Q: How can an antibody grip a site where exposed hydrophobic side chains lie among polar and charged groups, which need new partners if they lose their water?

The target is a response regulatory domain-containing protein from Cytophagales: MSDAKKILVGEDSSIIINLTKNVLAFENYQMKAARNGKQVLELLEKEDFDLILMDISMPVMDGVECLQHIRNLPDPVKSKLPVIAISGNIRNYTPEEFRKLGFNDFIQKPLDYDKVLATVKKFLS

The starting antibody Fv is: VH: EVQLVQSGAEVKKPGESLKISCKGSGYDDTDYLIGWVRQMPGKGLEWMGLILPFGSLKEYSPSFQGQVTISADKSITTAYLQWSSLKASDTAMYYCARFEVDGSEQFYSWGQGTLVTVSS VL: DIVMTQTPLSSPVTLGQPASISCRSSQSLEDEFVPGYLSWLQQRPGQPPRLLIYEASNRASGVPDRFSGSGAGTDFTLKISRVEAEDVGVYYCMQYLQLPWTFGGGTKVEIK

Predicted starting complex, target first:
């Protein structure tokens, strides 16, 4: 039996955090939440993760700035982690622009949790 | 301003079907939940279920699973609560509520309530 | 299901005096960021519920500062520092840590 996959979720909404946690737990994925990009980086420093779901719009440090820091981390395991963007307002970025920024994929809000699971499975397989 | 307007009071007999509505106005965002709450006469609040109209989430509290159907028509910003066969024990006030899912605030708006009376 | 227990069931209060309402959950509502996934609602007679407090202690927009929430984990309190006539009604706590979301049984505040 392999160890459960662990997902870091950058999201400032308590409702979205808890709905996402319940959905991910159904598939036996472990989850840890961060409420801004700075907290994402702090958790990455302390713990290992298999994938990051990252809301673009977060206080203190948004998801784009956070990604830039992640991709510049000296640890190649962490700097190359799959990072999936979550965006409520996609008018600011096209899918091509997200890829050029370094995101591996994106999901538009409001969340379709079947699509969330399918995307996570794609990058964890 | 954000408003939720529910359909009018209903007087029904046991075994009849019913669909009540909750129409929203004053918002154009899509990142919200609509929930339904029952309040039996002289009793407290009971959570019935939730729907994310622009997403895939639809959840019922266990005691209401299979007893009601929650749905939405996002083209007219309306959520529904539906019974296929009413019972006298369904006599209650029914509220809808809109949850903001961005930020930390939760419910901004509640509907005025729909009184459903089921008697033989 | 997370069980929410409120006390007292009724709180008759002299106008201008404080009121205190307790809510206890059957399991912790806390995580590393939030002392509780808990809301307080007010229902005035004949009206729908109204949000007062979220995340255990944050006042919602437009809620007077005489309302305050406190607590963490399994034990939460709503305080009204000086009860006014308009504060008459039933107060509910609600957990939103996990589905199904659940309410406490309510506390009736009334002027004696």
């Amino acid at each position: 039996m392999s160890d459960a996959k662990k997902i870091l979720v950058g999201e400032d909404s308590s409702i979205i955090i808890n709905l996402t946690k319940n959905v991910l737990a159904f598939e036996n994925y472990q989850m840890k939440a961060a409420r801004n990009g700075k907290q994402v980086l702090e958790l990455l420093e302390k713990e290992d993760f298999d994938l990051i779901l990252m809301d673009i719009s977060m206080p203190v440090m948004d998801g784009v700035e956070c990604l830039q820091h992640i991709r510049n981390l000296p640890d190649p395991v962490k700097s190359k982690l799959p990072v999936i963007a979550i965006s409520g307002n996609i008018r600011n970025y096209t899918p091509e622009e997200f890829r050029k920024l370094g995101f591996n994929d994106f999901i538009q809000k409001p969340l379709d949790y079947d699509k969330v699971l399918a995307t996570v499975k794609k990058f964890l397989s | 301003e954000v408003q939720l307007v529910q359909s009018g009071a209903e007087v029904k007999k046991p075994g009849e079907s019913l669909k009540i509505s909750c129409k929203g106005s004053g918002y154009d965002d899509t990142d919200y939940l609509i929930g339904w709450v029952r309040q039996m006469p002289g009793k407290g609040l009971e959570w019935m279920g939730l729907i994310l109209p622009f997403g895939s989430l639809k959840e019922y509290s266990p005691s209401f699973q299979g007893q009601v159907t929650i749905s939405a028509d996002k083209s007219i910003t309306t959520a529904y609560l539906q019974w296929s066969s009413l019972k006298a024990s369904d006599t209650a006030m029914y509220y809808c509520a809109r949850f903001e899912v961005d930020g930390s605030e939760q419910f901004y708006s509640w509907g005025q309530g729909t009184l459903v009376t089921v008697s033989s | 299901d997370i069980v929410m227990t409120q006390t007292p069931l009724s709180s008759p209060v002299t106008l201008g005096q404080p009121a205190s309402i307790s809510c206890r959950s059957s399991q912790s509502l806390e995580d590393e960021f939030v002392p509780g996934y808990l809301s307080w609602l007010q229902q005035r007679p004949g009206q729908p519920p109204r949000l007062l407090i979220y995340e255990a202690s944050n006042r919602a927009s437009g809620v007077p500062d005489r309302f305050s929430g406190s607590g963490a984990g399994t034990d939460f309190t709503l305080k009204i520092s000086r009860v006014e006539a308009e504060d008459v009604g039933v107060y509910y706590c609600m957990q939103y840590l996990q589905l199904p979301w659940t309410f406490g049984g309510g506390t009736k505040v009334e002027i004696k």

A: It has to match both kinds of surface. All structures and binding outcomes here are computed predictions, judged by a model's interface score rather than measured. H: and L: mark the heavy and light chains, unprefixed residues are the target's, and numbering is sequential along each chain.

Q: What does H:E100Q + H:V101Y do in CDR-H3?

A: H:Glu100 has no steady contact, while H:Val101 lies against Ile15 and Ile16 and hydrogen-bonds to Ser13 through its backbone. The pair is superior by the score and becomes the running best. H:Gln100 grazes Ile15, and H:Tyr101 extends to Leu19, Pro110 and the Leu111 backbone. Either the longer reach or the lost charge might help.

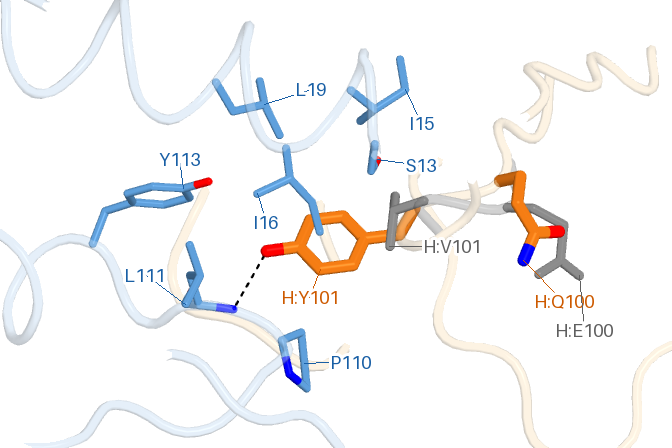
H:E100Q + H:V101Y near Ile15, Ile16 and Pro110, with old side chains gray, new ones orange and target residues blue. Dashes in these pictures mark polar contacts in a single prediction; the description keeps to bonds found in a majority of the models.

Q: And L:W101F in CDR-L3?

A: L:Trp101 rests on Ile15 and Asn18, hydrogen-bonding to the latter. This swap is far inferior and is dropped. Phenylalanine keeps only Ile15, probably because its smaller ring has no NH to offer Asn18.

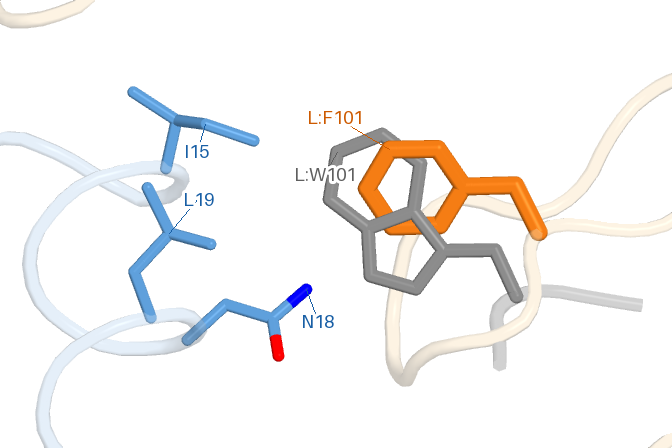
L:W101F beside Ile15, Asn18 and Leu19.

Q: What about L:L97Y in the same loop?

A: The backbone of L:Leu97 hydrogen-bonds to Asn18 and Asn22. Tyrosine proves superior and is kept. It only brushes Asn18, Lys21 and Asn22, so the contacts leave the gain unexplained.

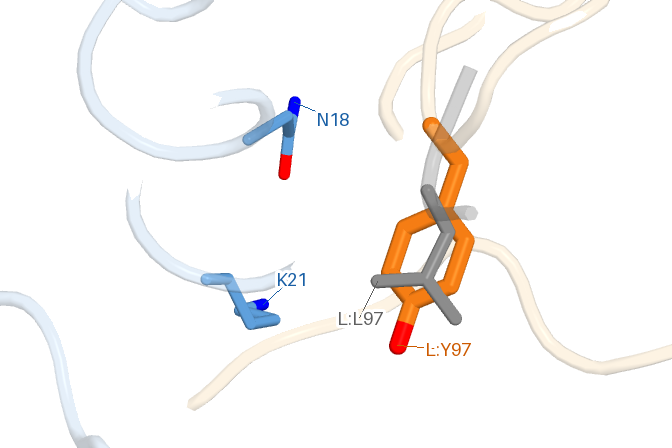
L:L97Y beside Asn18 and Lys21.

Q: How does H:L57S fare in CDR-H2?

A: H:Leu57 sits against Leu19. By the score, serine is far inferior, so leucine stays. The pose shifts, and serine merely skims Asp112, Tyr113 and Asp114. Losing hydrophobic cover for Leu19 is the likely cost.

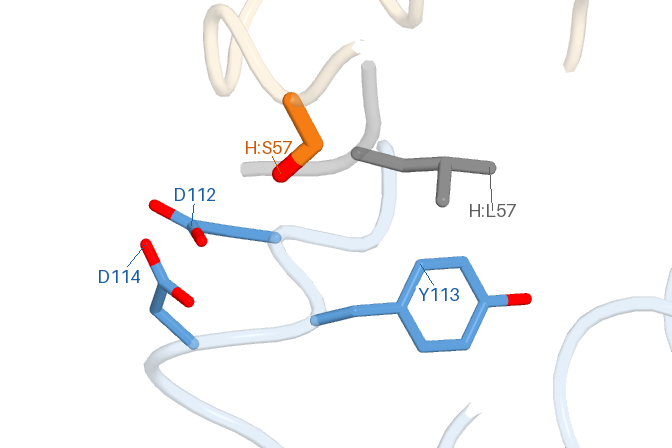
H:L57S near Asp112, Tyr113 and Asp114, with the old binder overlaid on the new pose.

Q: And H:F54N, also in CDR-H2?

A: H:Phe54 hardly reaches Pro110. The swap is superior and joins the running best. H:Asn54 and H:Asp31 now hydrogen-bond to the Leu111 backbone, while H:Tyr101 loses its bond there. A small amide seems to suit this exposed backbone better than a ring.

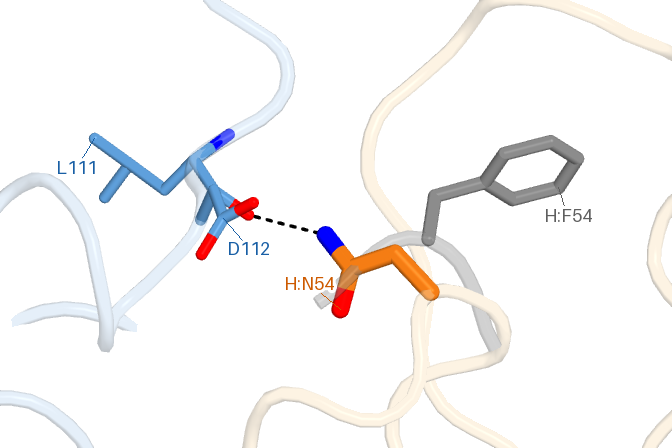
H:F54N near Leu111 and Asp112, with the old binder overlaid on the new pose.

Q: What happens with L:Y96H in CDR-L3?

A: L:Tyr96 covers Ser14 and Ile15, hydrogen-bonding to Ser14 and, through its backbone, Asn18. Histidine comes out inferior and is set aside. Only the Ser14 bond survives, suggesting that the larger ring's fit against this helix matters.

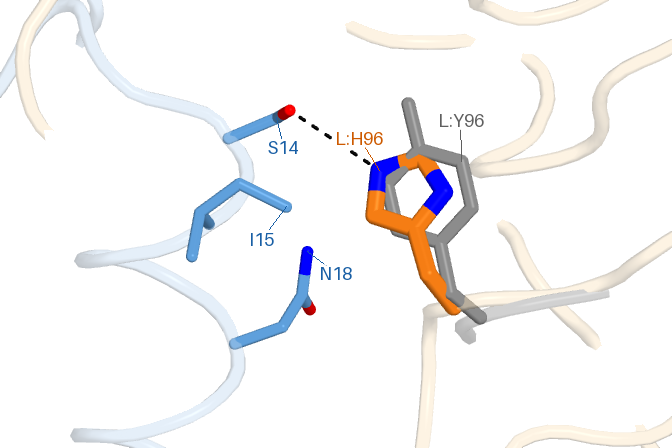
L:Y96H beside Ser14, Ile15 and Asn18.

Q: And H:L33Q in CDR-H1?

A: H:Leu33 touches Leu19. The score is about level, and the running best stands. Glutamine also meets Leu19, perhaps because its methylene groups can stand in for leucine.

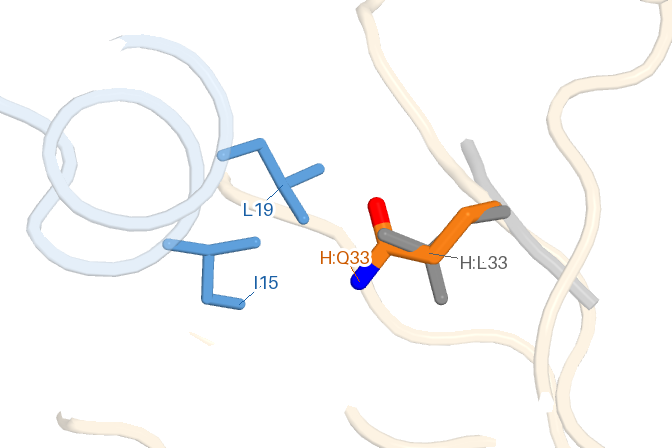
H:L33Q near Ile15 and Leu19.

Q: What comes of H:F99I + H:Y101V in CDR-H3?

A: H:Phe99 just grazes Ile15, and H:Tyr101 now lies over Ser13, Ile15 and Ile16. This step is superior, and both swaps carry forward. H:Ile99 settles against Ile15, while valine keeps the tyrosine's partners. Compact branched side chains may fit more snugly, though neither swap can be credited alone.

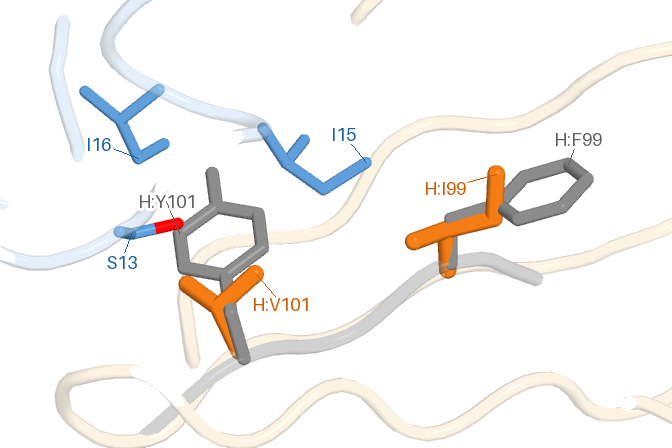
H:F99I + H:Y101V beside Ser13, Ile15 and Ile16.

Q: How about H:L33I + L:Y97Q?

A: H:Leu33 meets Leu19, and the L:Tyr97 backbone bonds to Asn18. The result is a near tie, so neither is adopted. Both contacts persist, plausibly because isoleucine resembles leucine and a backbone bond needs no particular side chain.

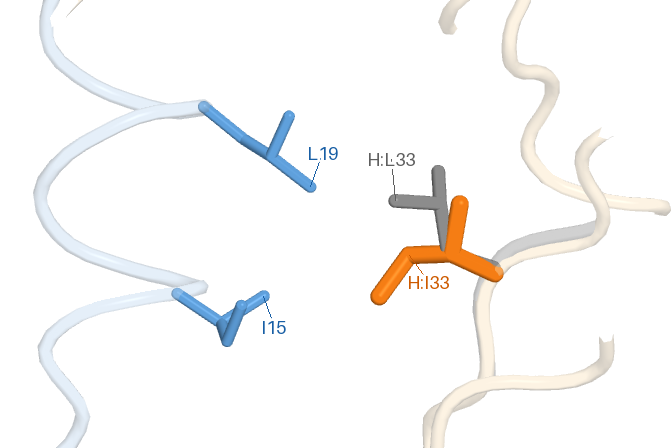
H:L33I near Ile15 and Leu19.

Q: And H:L52Y + L:W101N?

A: H:Leu52, in CDR-H2, leans on Tyr113, while L:Trp101 touches Ile15 and bonds to Asn18. Together the swaps are far inferior and are discarded. H:Tyr52 adds Ile16, Pro110 and Leu111, but nearby bonds to the Leu111 and Tyr113 backbones vanish. L:Asn101 loses Asn18 and scarcely reaches Ile15. Given L:W101F, the missing tryptophan is a likely cause, though the tyrosine may contribute.

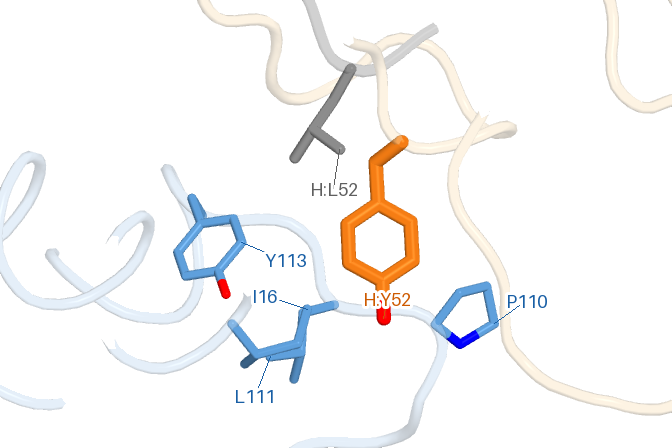
H:L52Y among Ile16, Pro110, Leu111 and Tyr113.

Q: What does H:V101L + H:G103H do in CDR-H3?

A: H:Val101 covers Ser13, Ile15 and Ile16, and H:Gly103 brushes Asp12 and Ser13. The score hardly moves, leaving the running best unchanged. Leucine trades Ser13 for Leu19, and histidine hydrogen-bonds to Asp55 and Lys109. Loss of the H:Ser104 backbone bond to Asp12 may offset these additions.

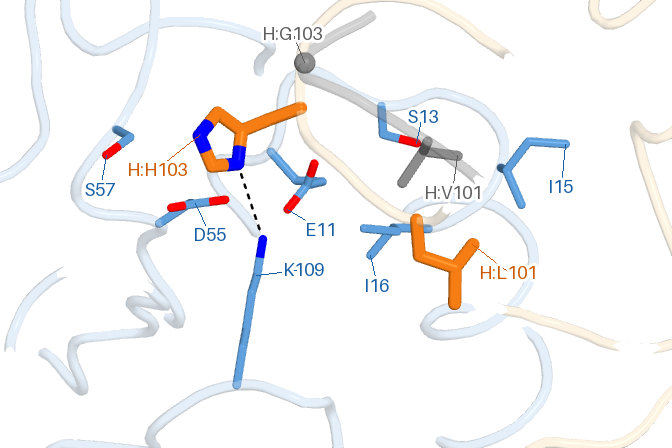
H:V101L + H:G103H near Ile15, Ile16, Asp55 and Lys109.

Q: And H:G103Y alone?

A: Again the glycine starts with only faint contact to Asp12 and Ser13. Tyrosine is roughly equal by the score and is not kept. It lies against the target's Ser57, Met58 and Pro59, a peripheral patch that apparently adds little.

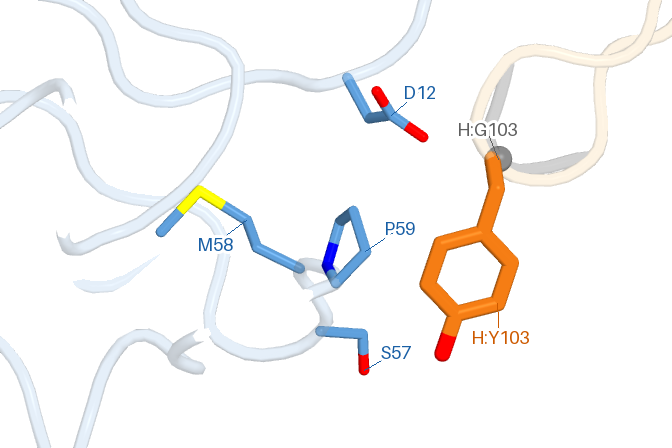
H:G103Y near the target's Asp12, Ser57, Met58 and Pro59.

Q: What about H:I34F in CDR-H1?

A: H:Ile34 makes no lasting target contact. This step is about even, so isoleucine remains. Phenylalanine makes none either, which probably explains the indifference.

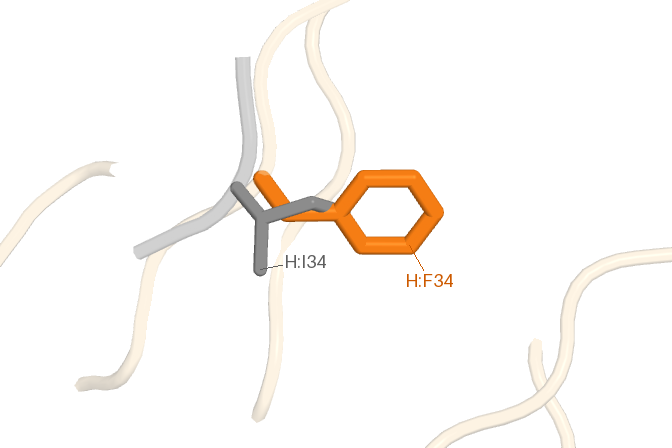
H:I34F, with no target residue close enough to draw.

Q: And L:F33I + L:Y96K?

A: L:Phe33, in CDR-L1, spans Ala34, Arg35, Gln39 and Leu43, while L:Tyr96 engages Ser14, Ile15 and Asn18. The pair is inferior by the score and is left behind. Isoleucine meets Ile17, Ala33 and Arg35, and lysine loses Ser14, only skimming Ile15 and Asn18. As with L:Y96H, losing the tyrosine may be responsible, but the two swaps cannot be separated.

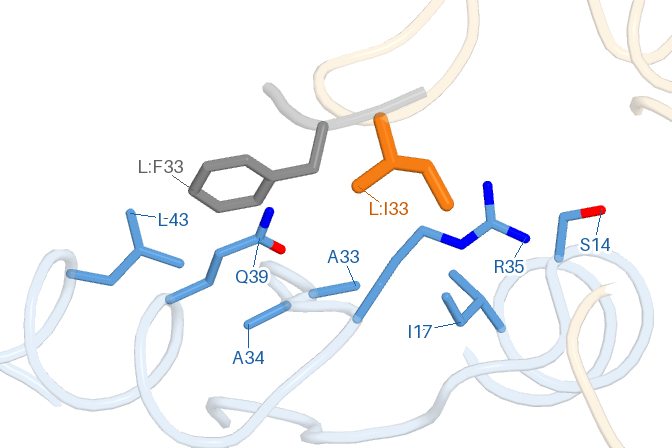
L:F33I near Ile17, Ala33, Ala34, Arg35, Gln39 and Leu43.

Q: Which design ranks highest overall?

A: The one carrying H:F54N + H:F99I + H:E100Q + L:L97Y, which is far superior to the start by the score and has a confidently predicted interface.

Its sequence is: VH: EVQLVQSGAEVKKPGESLKISCKGSGYDDTDYLIGWVRQMPGKGLEWMGLILPNGSLKEYSPSFQGQVTISADKSITTAYLQWSSLKASDTAMYYCARIQVDGSEQFYSWGQGTLVTVSS VL: DIVMTQTPLSSPVTLGQPASISCRSSQSLEDEFVPGYLSWLQQRPGQPPRLLIYEASNRASGVPDRFSGSGAGTDFTLKISRVEAEDVGVYYCMQYYQLPWTFGGGTKVEIK

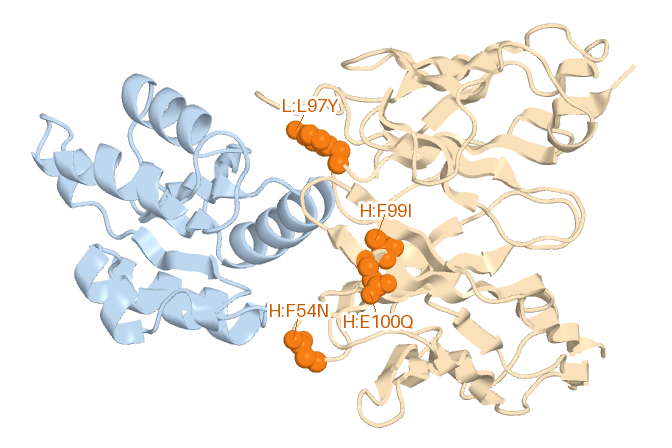
The final complex, with the target pale blue, the binder pale orange and side chains that differ from the start as orange spheres.

Q: So what does this target want from a binder?

A: The predictions favor aliphatic cover for Ile15, Ile16 and Leu19, supplied by H:Ile99, H:Val101 and H:Leu57. Along the same helix, they favor large aromatics that also hydrogen-bond: L:Tyr96 to Ser14 and L:Trp101 to Asn18. A small polar side chain, H:Asn54, suits the Leu111 backbone, while on the other flank L:Phe33 lies against Arg35 and L:Glu55 forms a salt bridge with it. Tyrosine is preferred to leucine at L:97, for unclear reasons.

Extra bulk at H:103 or H:34 brings no evident gain. For predicted binding, the changes to avoid are a small polar residue at H:57 and smaller replacements for L:Tyr96 or L:Trp101.